# A minibinder against a DUF6714 family protein

The site on this DUF6714 family protein from Gammaproteobacteria poses a mixed chemical problem. Its helices present nonpolar side chains alongside glutamates, arginines and tyrosines, so a binder must cover greasy surface without stranding the charged groups nearby. The starting point is a three-helix minibinder of 64 residues. Every structure and binding outcome here is computed, and nothing has been measured.

Target sequence: MEYLGYKTQEMLLEYLDIAFPYVPKPSENDLLIFSDEDIPCRCIRLAMKSYQDERLPKSGVRYLHSELSNLSSKGMQWLLPSYLRAAICCEDQFDTLTSEVIYDFELSSDASLRSRYAFLNKEQIHCLAAIFEYLSEIHGHRIAEALDKLERLSE

Starting binder: DLFERFWNGLEELLEMEDDEEFEPAYEKVMERLEEDLEEYRDDRKARREVRRFINFARPIAEAR

A model of the two together, with the target as the first chain:
């Protein structure tokens, strides 16, 4: 019998559904941090016009998961329930779905993280930590710096 | 430098109103991006950047 200190995939998905309920898509102005004068944000807004539900299908998650630094806090809050589910369920360790949120925490400044993740409460922070631990166990991703950044966010 | 050319190309596509002018310009952009995928087949970071530009370009064409 092994005690690894983390949740099974099924337990983690239940925790995700509690901690990160779906929220409505924010307005076009509120989705991203920059106006349409910024070419990346203009392109992202154009691509996202066809996604209006609180749940993003895989194609929308695939698009946005590589653009996290351009999302506002409201945009991130809209994306996370769908993205985190896709990340947990992805079996391919080389798929960026399994790593981009970890890299976002690792590589972003504390100021950027506080802005983009301003909506997180303590339960959501604990859920993210559990998700990072799961992704590290299953795929071998390094998470130490990302966990440190996440802990600082709760302070 | 590579990013600058792609960003300028995307901006040009975004501002182009004539559908007859747009189509060959878009095909040229996509052809170059496909060539870059092959050129950088051994460079994972470069391939990710090229795919990002493809993801920016395709919705411009689809929105027309």
């Amino acid at each position: 019998m092994e005690y690894l200190g983390y949740k099974t995939q099924e337990m983690l998905l239940e925790y995700l559904d509690i901690a990160f309920p779906y929220v409505p898509k924010p307005s076009e102005n509120d989705l991203l941090i920059f106006s349409d004068e910024d070419i990346p944000c203009r392109c992202i807004r154009l691509a996202m016009k066809s996604y209006q539900d609180e749940r993003l299908p895989k194609s929308g998650v695939r698009y946005l998961h590589s653009e996290l630094s351009n999302l506002s806090s409201k945009g991130m809050q809209w994306l996370l329930p769908s993205y985190l589910r896709a990340a947990i369920c992805c079996e391919d360790q080389f798929d960026t779905l399994t790593s981009e949120v970890i890299y976002d925490f690792e590589l972003s400044s504390d100021a950027s993280l506080r802005s983009r993740y301003a909506f997180l409460n303590k339960e959501q922070i604990h859920c993210l930590a559990a998700i990072f631990e799961y992704l590290s166990e299953i795929h071998g991703h390094r998470i130490a710096e990302a966990l440190d950044k996440l802990e600082r966010l709760s302070e | 430098d590579l990013f600058e050319r792609f960003w300028n190309g995307l901006e040009e596509l975004l501002e182009m109103e004539d559908d007859e002018e747009f189509e060959p310009a878009y095909e040229k952009v996509m052809e170059r991006l496909e060539e870059d995928l092959e050129e950088y087949r051994d460079d994972r970071k470069a391939r990710r950047e090229v795919r990002r530009f493809i993801n920016f370009a395709r919705p411009i064409a689809e929105a027309r």

Each trial mutates the reference, the best design so far, and is compared with it.

## The contact face of helix 3

Trial 1 is P59A, at a helix 3 proline that rests against the target's Ala47. In this model, P59A appears to leave the binder far better at binding the target. Ala59 touches target Cys43 as well as Ala47, binder Ile60 reaches Cys43, and binder Arg44 gains a hydrogen bond to target Tyr103. Alanine restores the backbone NH that proline lacks, which probably lets the helix seat better. This variant becomes the reference.

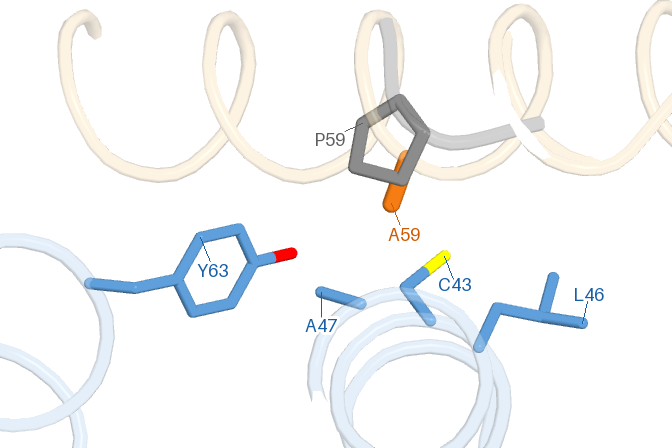
P59A near target Cys43, Leu46, Ala47 and Tyr63, with the old side chain gray, the new one orange and target residues blue. In every panel, a dashed line is a polar contact in that particular model; some don't hold up in repeat predictions, and the text doesn't count them.

Trial 2, R52M, replaces an arginine that lies against target Glu67 and forms a salt bridge with it. The result is a binder likely much looser than the reference. Met52 only grazes target Arg62, Tyr63 and Glu67, the pose shifts, and binder Arg48 loses its salt bridge to target Glu100. Methionine offers length without charge, and the charge seems to matter.

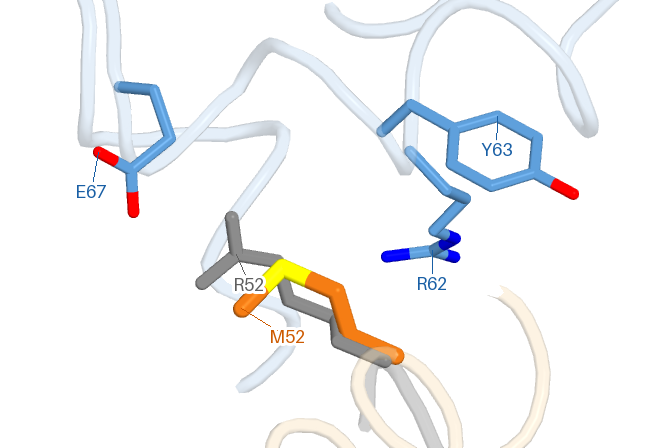
R52M near target Arg62, Tyr63 and Glu67, with the old binder overlaid on the new pose.

Trial 3 is N55R/F56L. Asn55 touches target Tyr63 and shares a backbone hydrogen bond with it, while Phe56 covers target Pro40, Cys43 and Glu67. After N55R/F56L, the binder likely binds far more loosely. Arg55 stays against Tyr63 but hydrogen-bonds to target Ser66 instead, and Leu56 merely brushes target Ile44 and Glu67. Either change could be responsible.

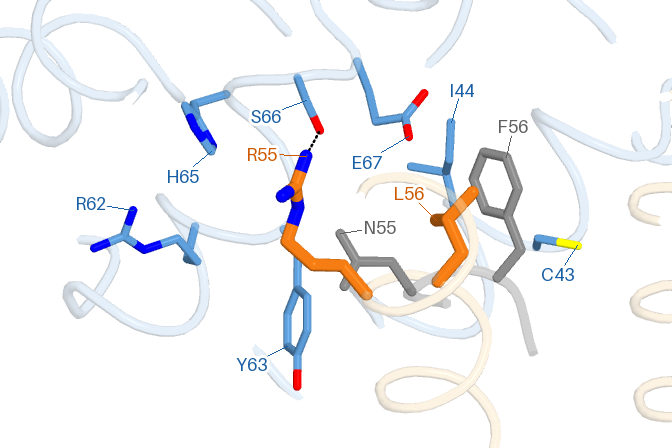
N55R/F56L near target Cys43, Ile44, Tyr63, Ser66 and Glu67.

## The nonpolar patch and the Tyr63 edge

Trial 4, E11L/A63L, changes Glu11 of helix 1, which touches target Ile39, and Ala63 of helix 3, which touches target Leu46. Relative to the reference, E11L/A63L makes the predicted interaction much weaker. The model cannot place this binder reliably, so its contacts are unknown. Crowding by either leucine is conceivable but untested.

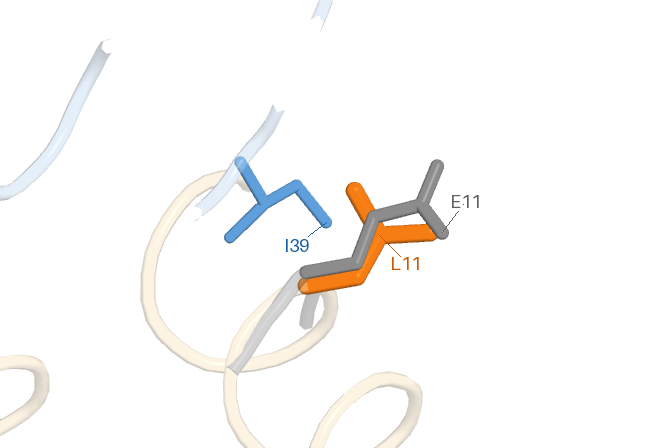
E11L near target Ile39, with the variant overlaid on the earlier pose.

Trial 5 makes N55R alone, again replacing the asparagine hydrogen-bonded to target Tyr63. The N55R variant loses much of its predicted affinity. Arg55 gains a hydrogen bond to target Ser66 and a salt bridge to Glu67, but the bond with Tyr63 goes, as does binder Arg44's bond to target Tyr103. The new links apparently cannot repay those losses in this reference. N55R alone could therefore account for trial 3.

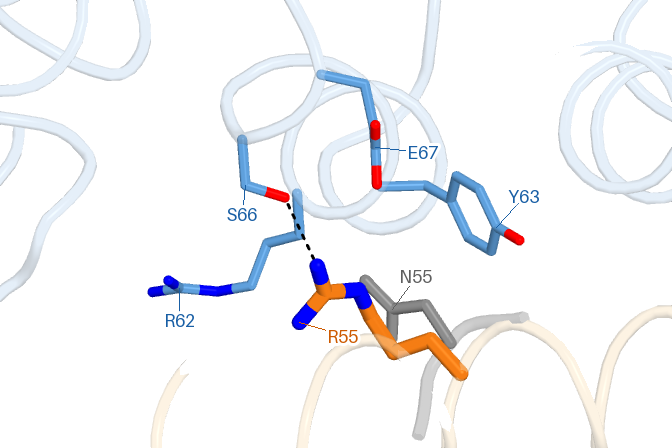
N55R near target Arg62, Tyr63, Ser66 and Glu67.

## The loop and helix 1

Trial 6, R41K, changes a loop residue with no lasting target contact. Where R41K is made, computed affinity is preserved. Lys41 also stays clear of the target and keeps the positive charge, which probably explains the tolerance.

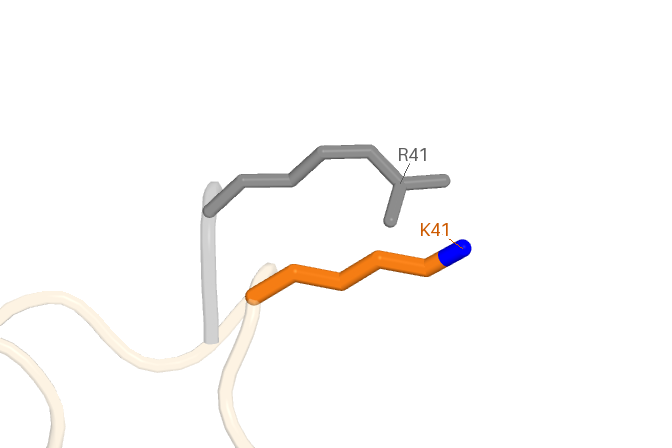
R41K, with no target residue close enough to draw.

Trial 7 is E15L, at a glutamate that only skims target Arg42 in this reference. In this model, E15L appears to leave the binder no better or worse at binding. Leu15 meets target Leu46, but the pose shifts and binder Leu14 leaves target Ile39 and Arg42. Gains and losses seem to cancel.

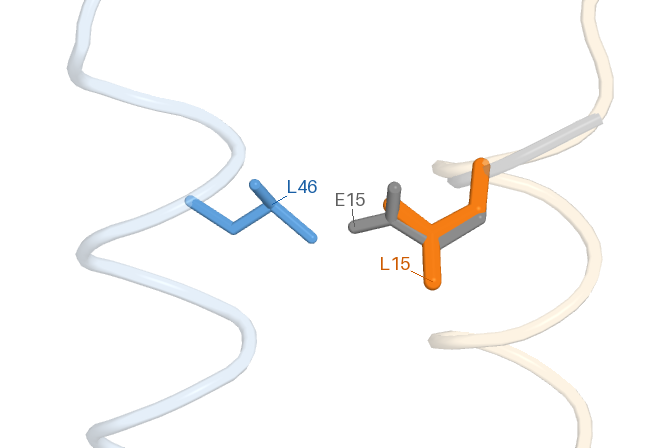
E15L near target Leu46, with the old binder overlaid on the new pose.

Trial 8 is L14N/R51I. Leu14 lies against target Ile39 and Arg42, whereas Arg51 has no consistent partner. This binder is likely far looser than the reference. The pose moves, Asn14 finds no stable contact, and Ile51 hardly reaches target Thr96. Losing the leucine's nonpolar cover is a plausible cause, though neither mutation is tested alone.

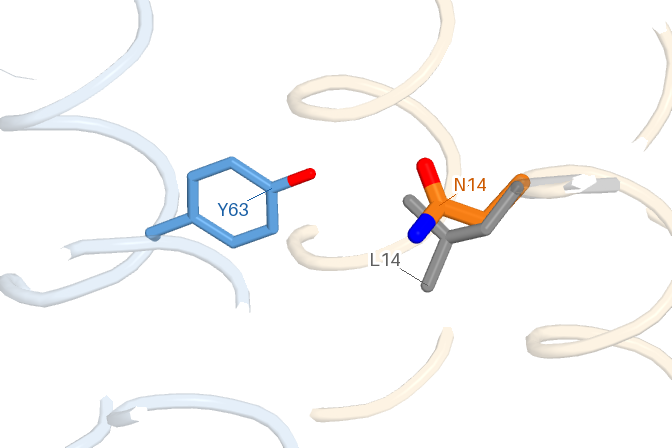
L14N with target Tyr63, the old binder overlaid on the new pose.

## The polar side of helix 3

Trial 9, R48H, replaces the arginine that lies along target Glu100 and pairs with its charge. After R48H, the binder likely binds much more loosely. The pose shifts, leaving His48 in marginal contact with target Arg62 and Asp95. Histidine is shorter and mostly neutral, so it probably cannot sustain the salt bridge.

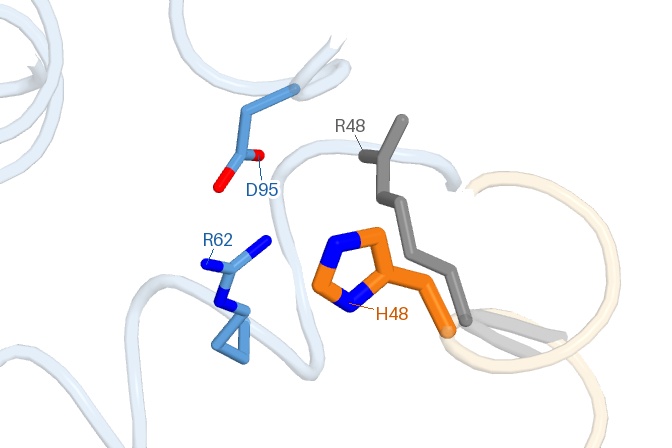
R48H near target Arg62 and Asp95, with the old binder overlaid on the new pose.

Trial 10, N55D, returns to the asparagine bonded to target Tyr63. Relative to the reference, N55D makes the modelled interaction far weaker. Asp55 still touches Tyr63, but the hydrogen bond is gone and the pose shifts. As with arginine, losing that bond may unsettle this reference, and a negative charge near target Glu67 could add repulsion.

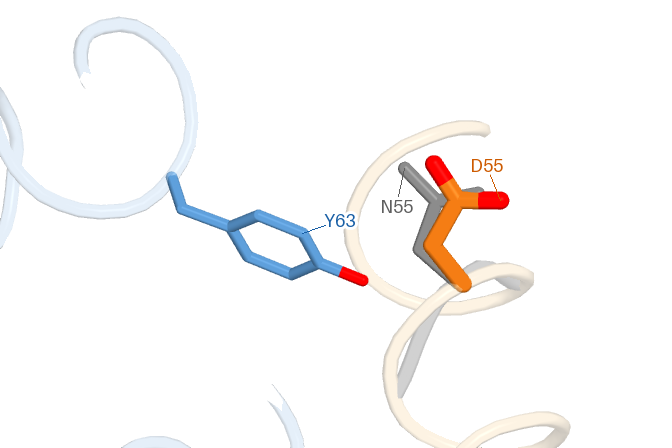
N55D near target Tyr63, with the old binder overlaid on the new pose.

Trial 11, R52S, changes the arginine paired with target Glu67. The R52S variant is predicted to lose a great deal of affinity. The binder adopts a different pose, with Ser52 against target Pro40. Neither serine nor methionine holds the original pose, suggesting that the salt bridge helps position the helix.

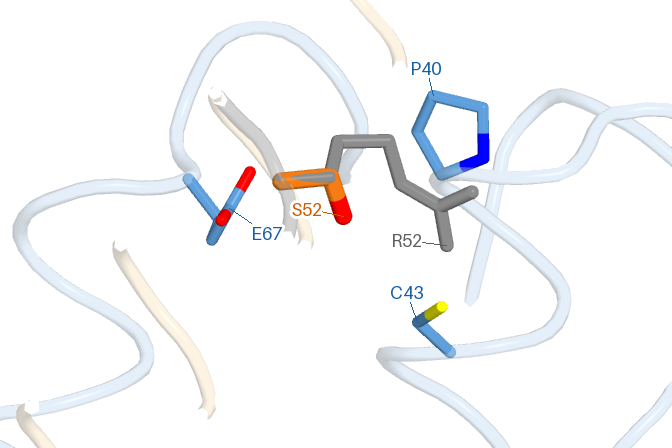
R52S near target Pro40, Cys43 and Glu67, with the old binder overlaid on the new pose.

Trial 12 is R44Y/F56A. Arg44 hydrogen-bonds to target Tyr103, and Phe56 spans target Pro40, Cys43 and Glu67. Where R44Y/F56A is made, predicted affinity climbs. Tyr44 lies against target Thr96 and Tyr103 and hydrogen-bonds to Glu100. Ala56 keeps only Cys43, and binder Asn55 loses its bond with target Tyr63. The tyrosine may help by combining a broad ring with a hydroxyl, or the alanine by making room, but their contributions cannot be separated. Both are carried into the new reference.

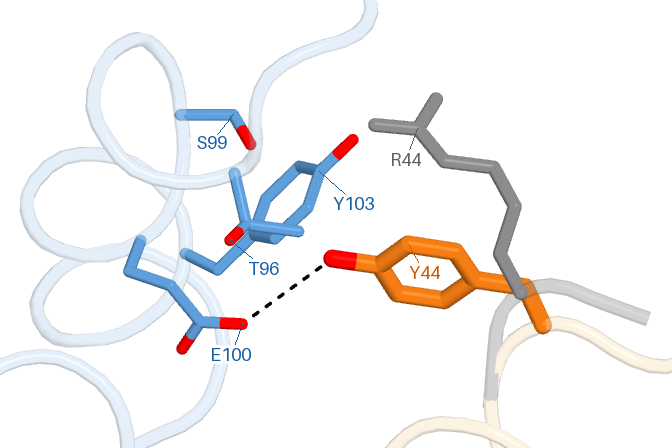
R44Y near target Thr96, Ser99, Glu100 and Tyr103.

## Positions in and around the binding face

Trial 13, F53L, changes a helix 3 residue with no regular target contact. In this model, F53L appears to leave the binder better at binding, and the variant becomes the reference. Leu53 makes no regular contact either, so the interface does not explain the gain. Altered packing within the binder is one possibility.

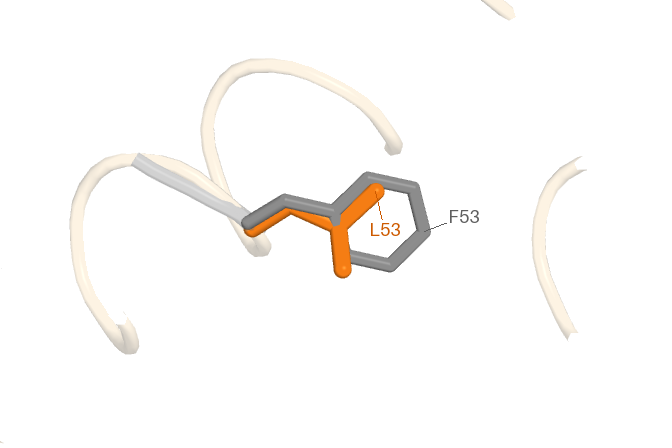
F53L, with no target residue near enough to show.

Trial 14, E20G/E62N, replaces glutamates in helices 2 and 3 that do not engage the target. The binder is likely on par with the reference. Neither replacement finds a partner, so these charges appear dispensable.

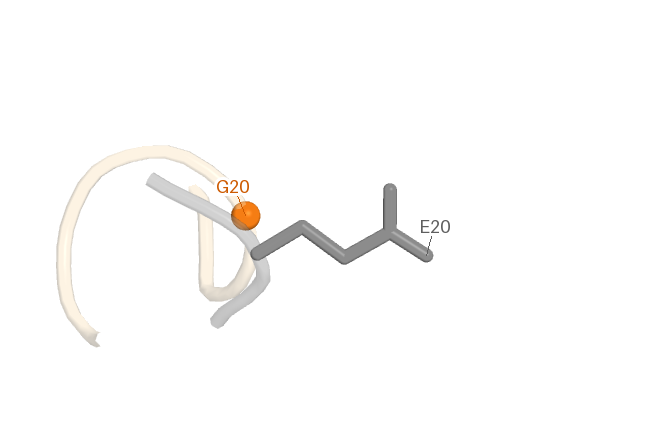
E20G, with no target residue in drawing range.

Trial 15 is D43E/N55R. Asp43 sits in the loop without a steady partner, and Asn55 now simply leans on target Tyr63. After D43E/N55R, the binder likely binds as before. Glu43 remains free, while Arg55 keeps Tyr63 and hydrogen-bonds to target Ser66. This differs from trial 5, though the loop change could be compensating.

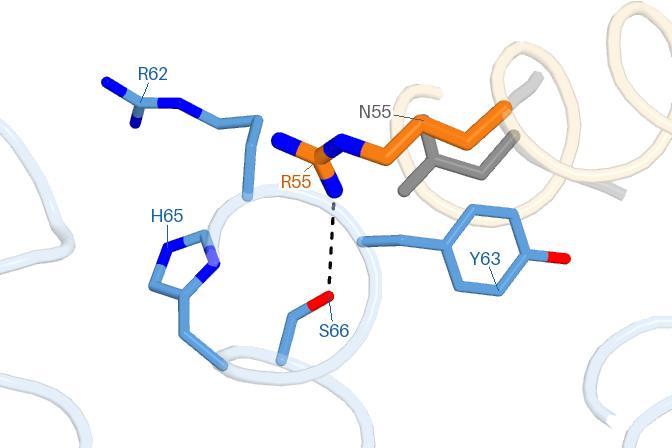
N55R, from D43E/N55R, near target Arg62, Tyr63, His65 and Ser66.

Trial 16 makes N55R by itself, at the same contact with target Tyr63. Relative to the reference, N55R makes the predicted interaction neither stronger nor weaker. Arg55 touches target Arg62 and Tyr63 and bonds to Ser66, so D43E is not needed for the tolerance. The mutation may now cost little because the bonds it disrupted in trial 5 are already absent.

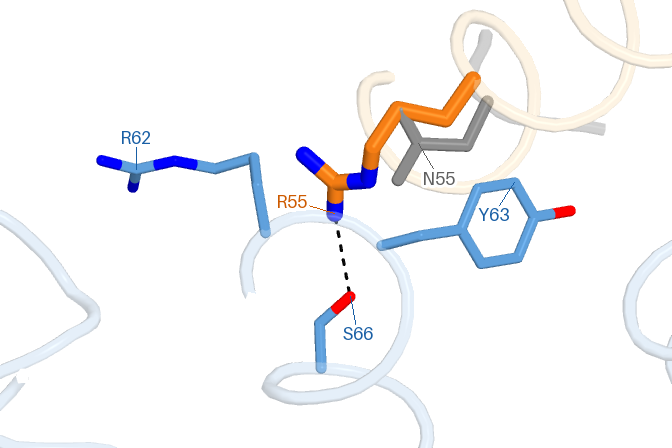
N55R near target Arg62, Tyr63 and Ser66.

Trial 17, R32S, changes a helix 2 arginine that has no persistent target contact. The R32S variant keeps its computed affinity. Ser32 is equally uninvolved, which probably explains why size and charge matter little here.

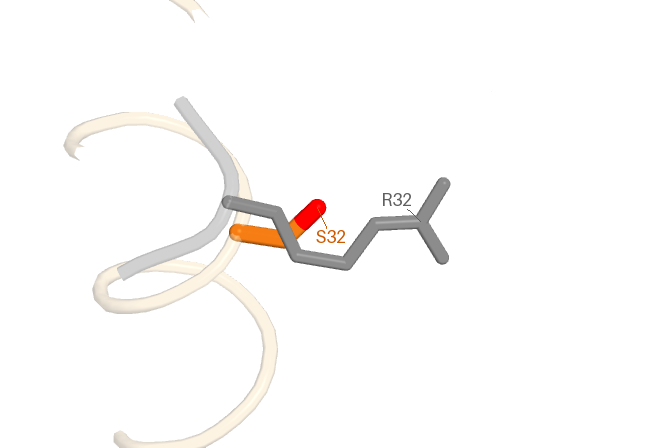
R32S, with no target residue close enough to draw.

Trial 18, N8G, alters a helix 1 residue without a stable partner on the target. Where N8G is made, expected affinity is preserved. Gly8 has no partner either, and the helix seems to tolerate its flexibility.

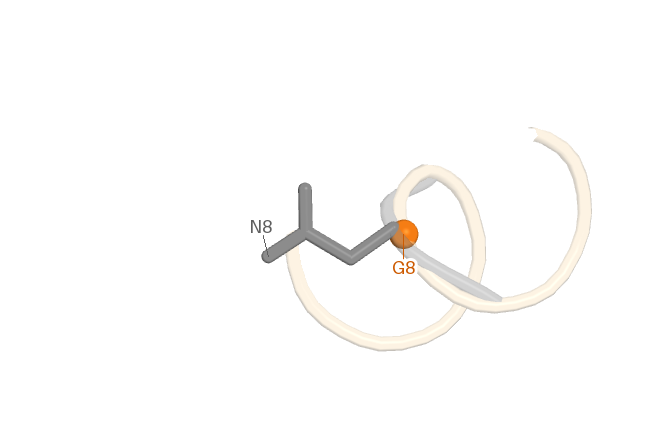
N8G, with no target residue near enough to show.

Trial 19, E11A, replaces the glutamate resting on target Ile39. In this model, E11A appears to leave binding no better or worse. Ala11 still touches Ile39, suggesting that the contact does not need the carboxylate.

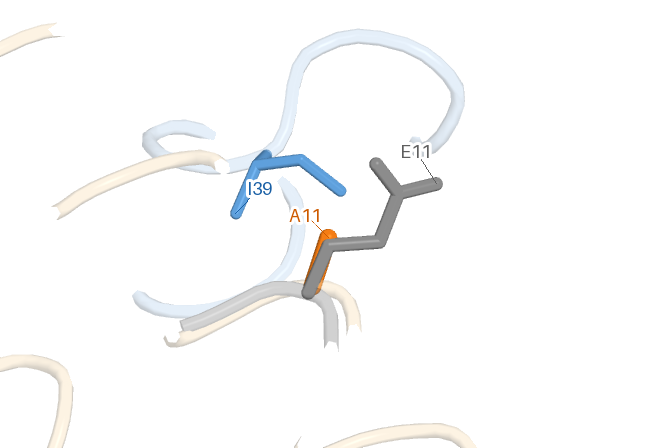
E11A near target Ile39.

## The interface as a whole

The best design is the trial 13 variant, carrying R44Y/F53L/F56A/P59A. It is predicted to bind far better than the starting binder, with a confidently modelled interface.

Final binder: DLFERFWNGLEELLEMEDDEEFEPAYEKVMERLEEDLEEYRDDYKARREVRRLINAARAIAEAR

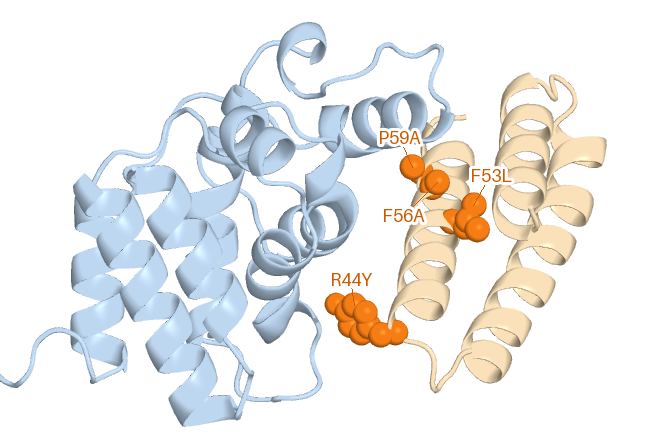
The final complex, with the target pale blue, the binder pale orange and the side chains changed from the start as orange spheres.

The predictions favor long, positive side chains at binder positions 48 and 52, where arginines pair with target Glu100 and Glu67. Beside them, binder Tyr44 covers target Thr96 and Tyr103 and bonds to Glu100, although its benefit is seen only together with F56A.

On the nonpolar patch, the favored design sets small side chains, Ala56, Ala59 and Ala63, against target Cys43, Ala47 and Leu46 respectively, with binder Ile60 also on Cys43. From helix 1, Trp7 and Leu14 cover target Ile39 and its neighbors, while Glu15 pairs with target Arg42. Positions 11 and 15 allow some variation, and leucine is preferred to phenylalanine at position 53, off the interface.

The predictions argue against proline at binder position 59, against losing the charge at 48 or 52, and against aspartate at 55, where asparagine serves throughout and arginine is tolerated only in the later reference. L14N/R51I and E11L/A63L are also disfavored, though only as pairs.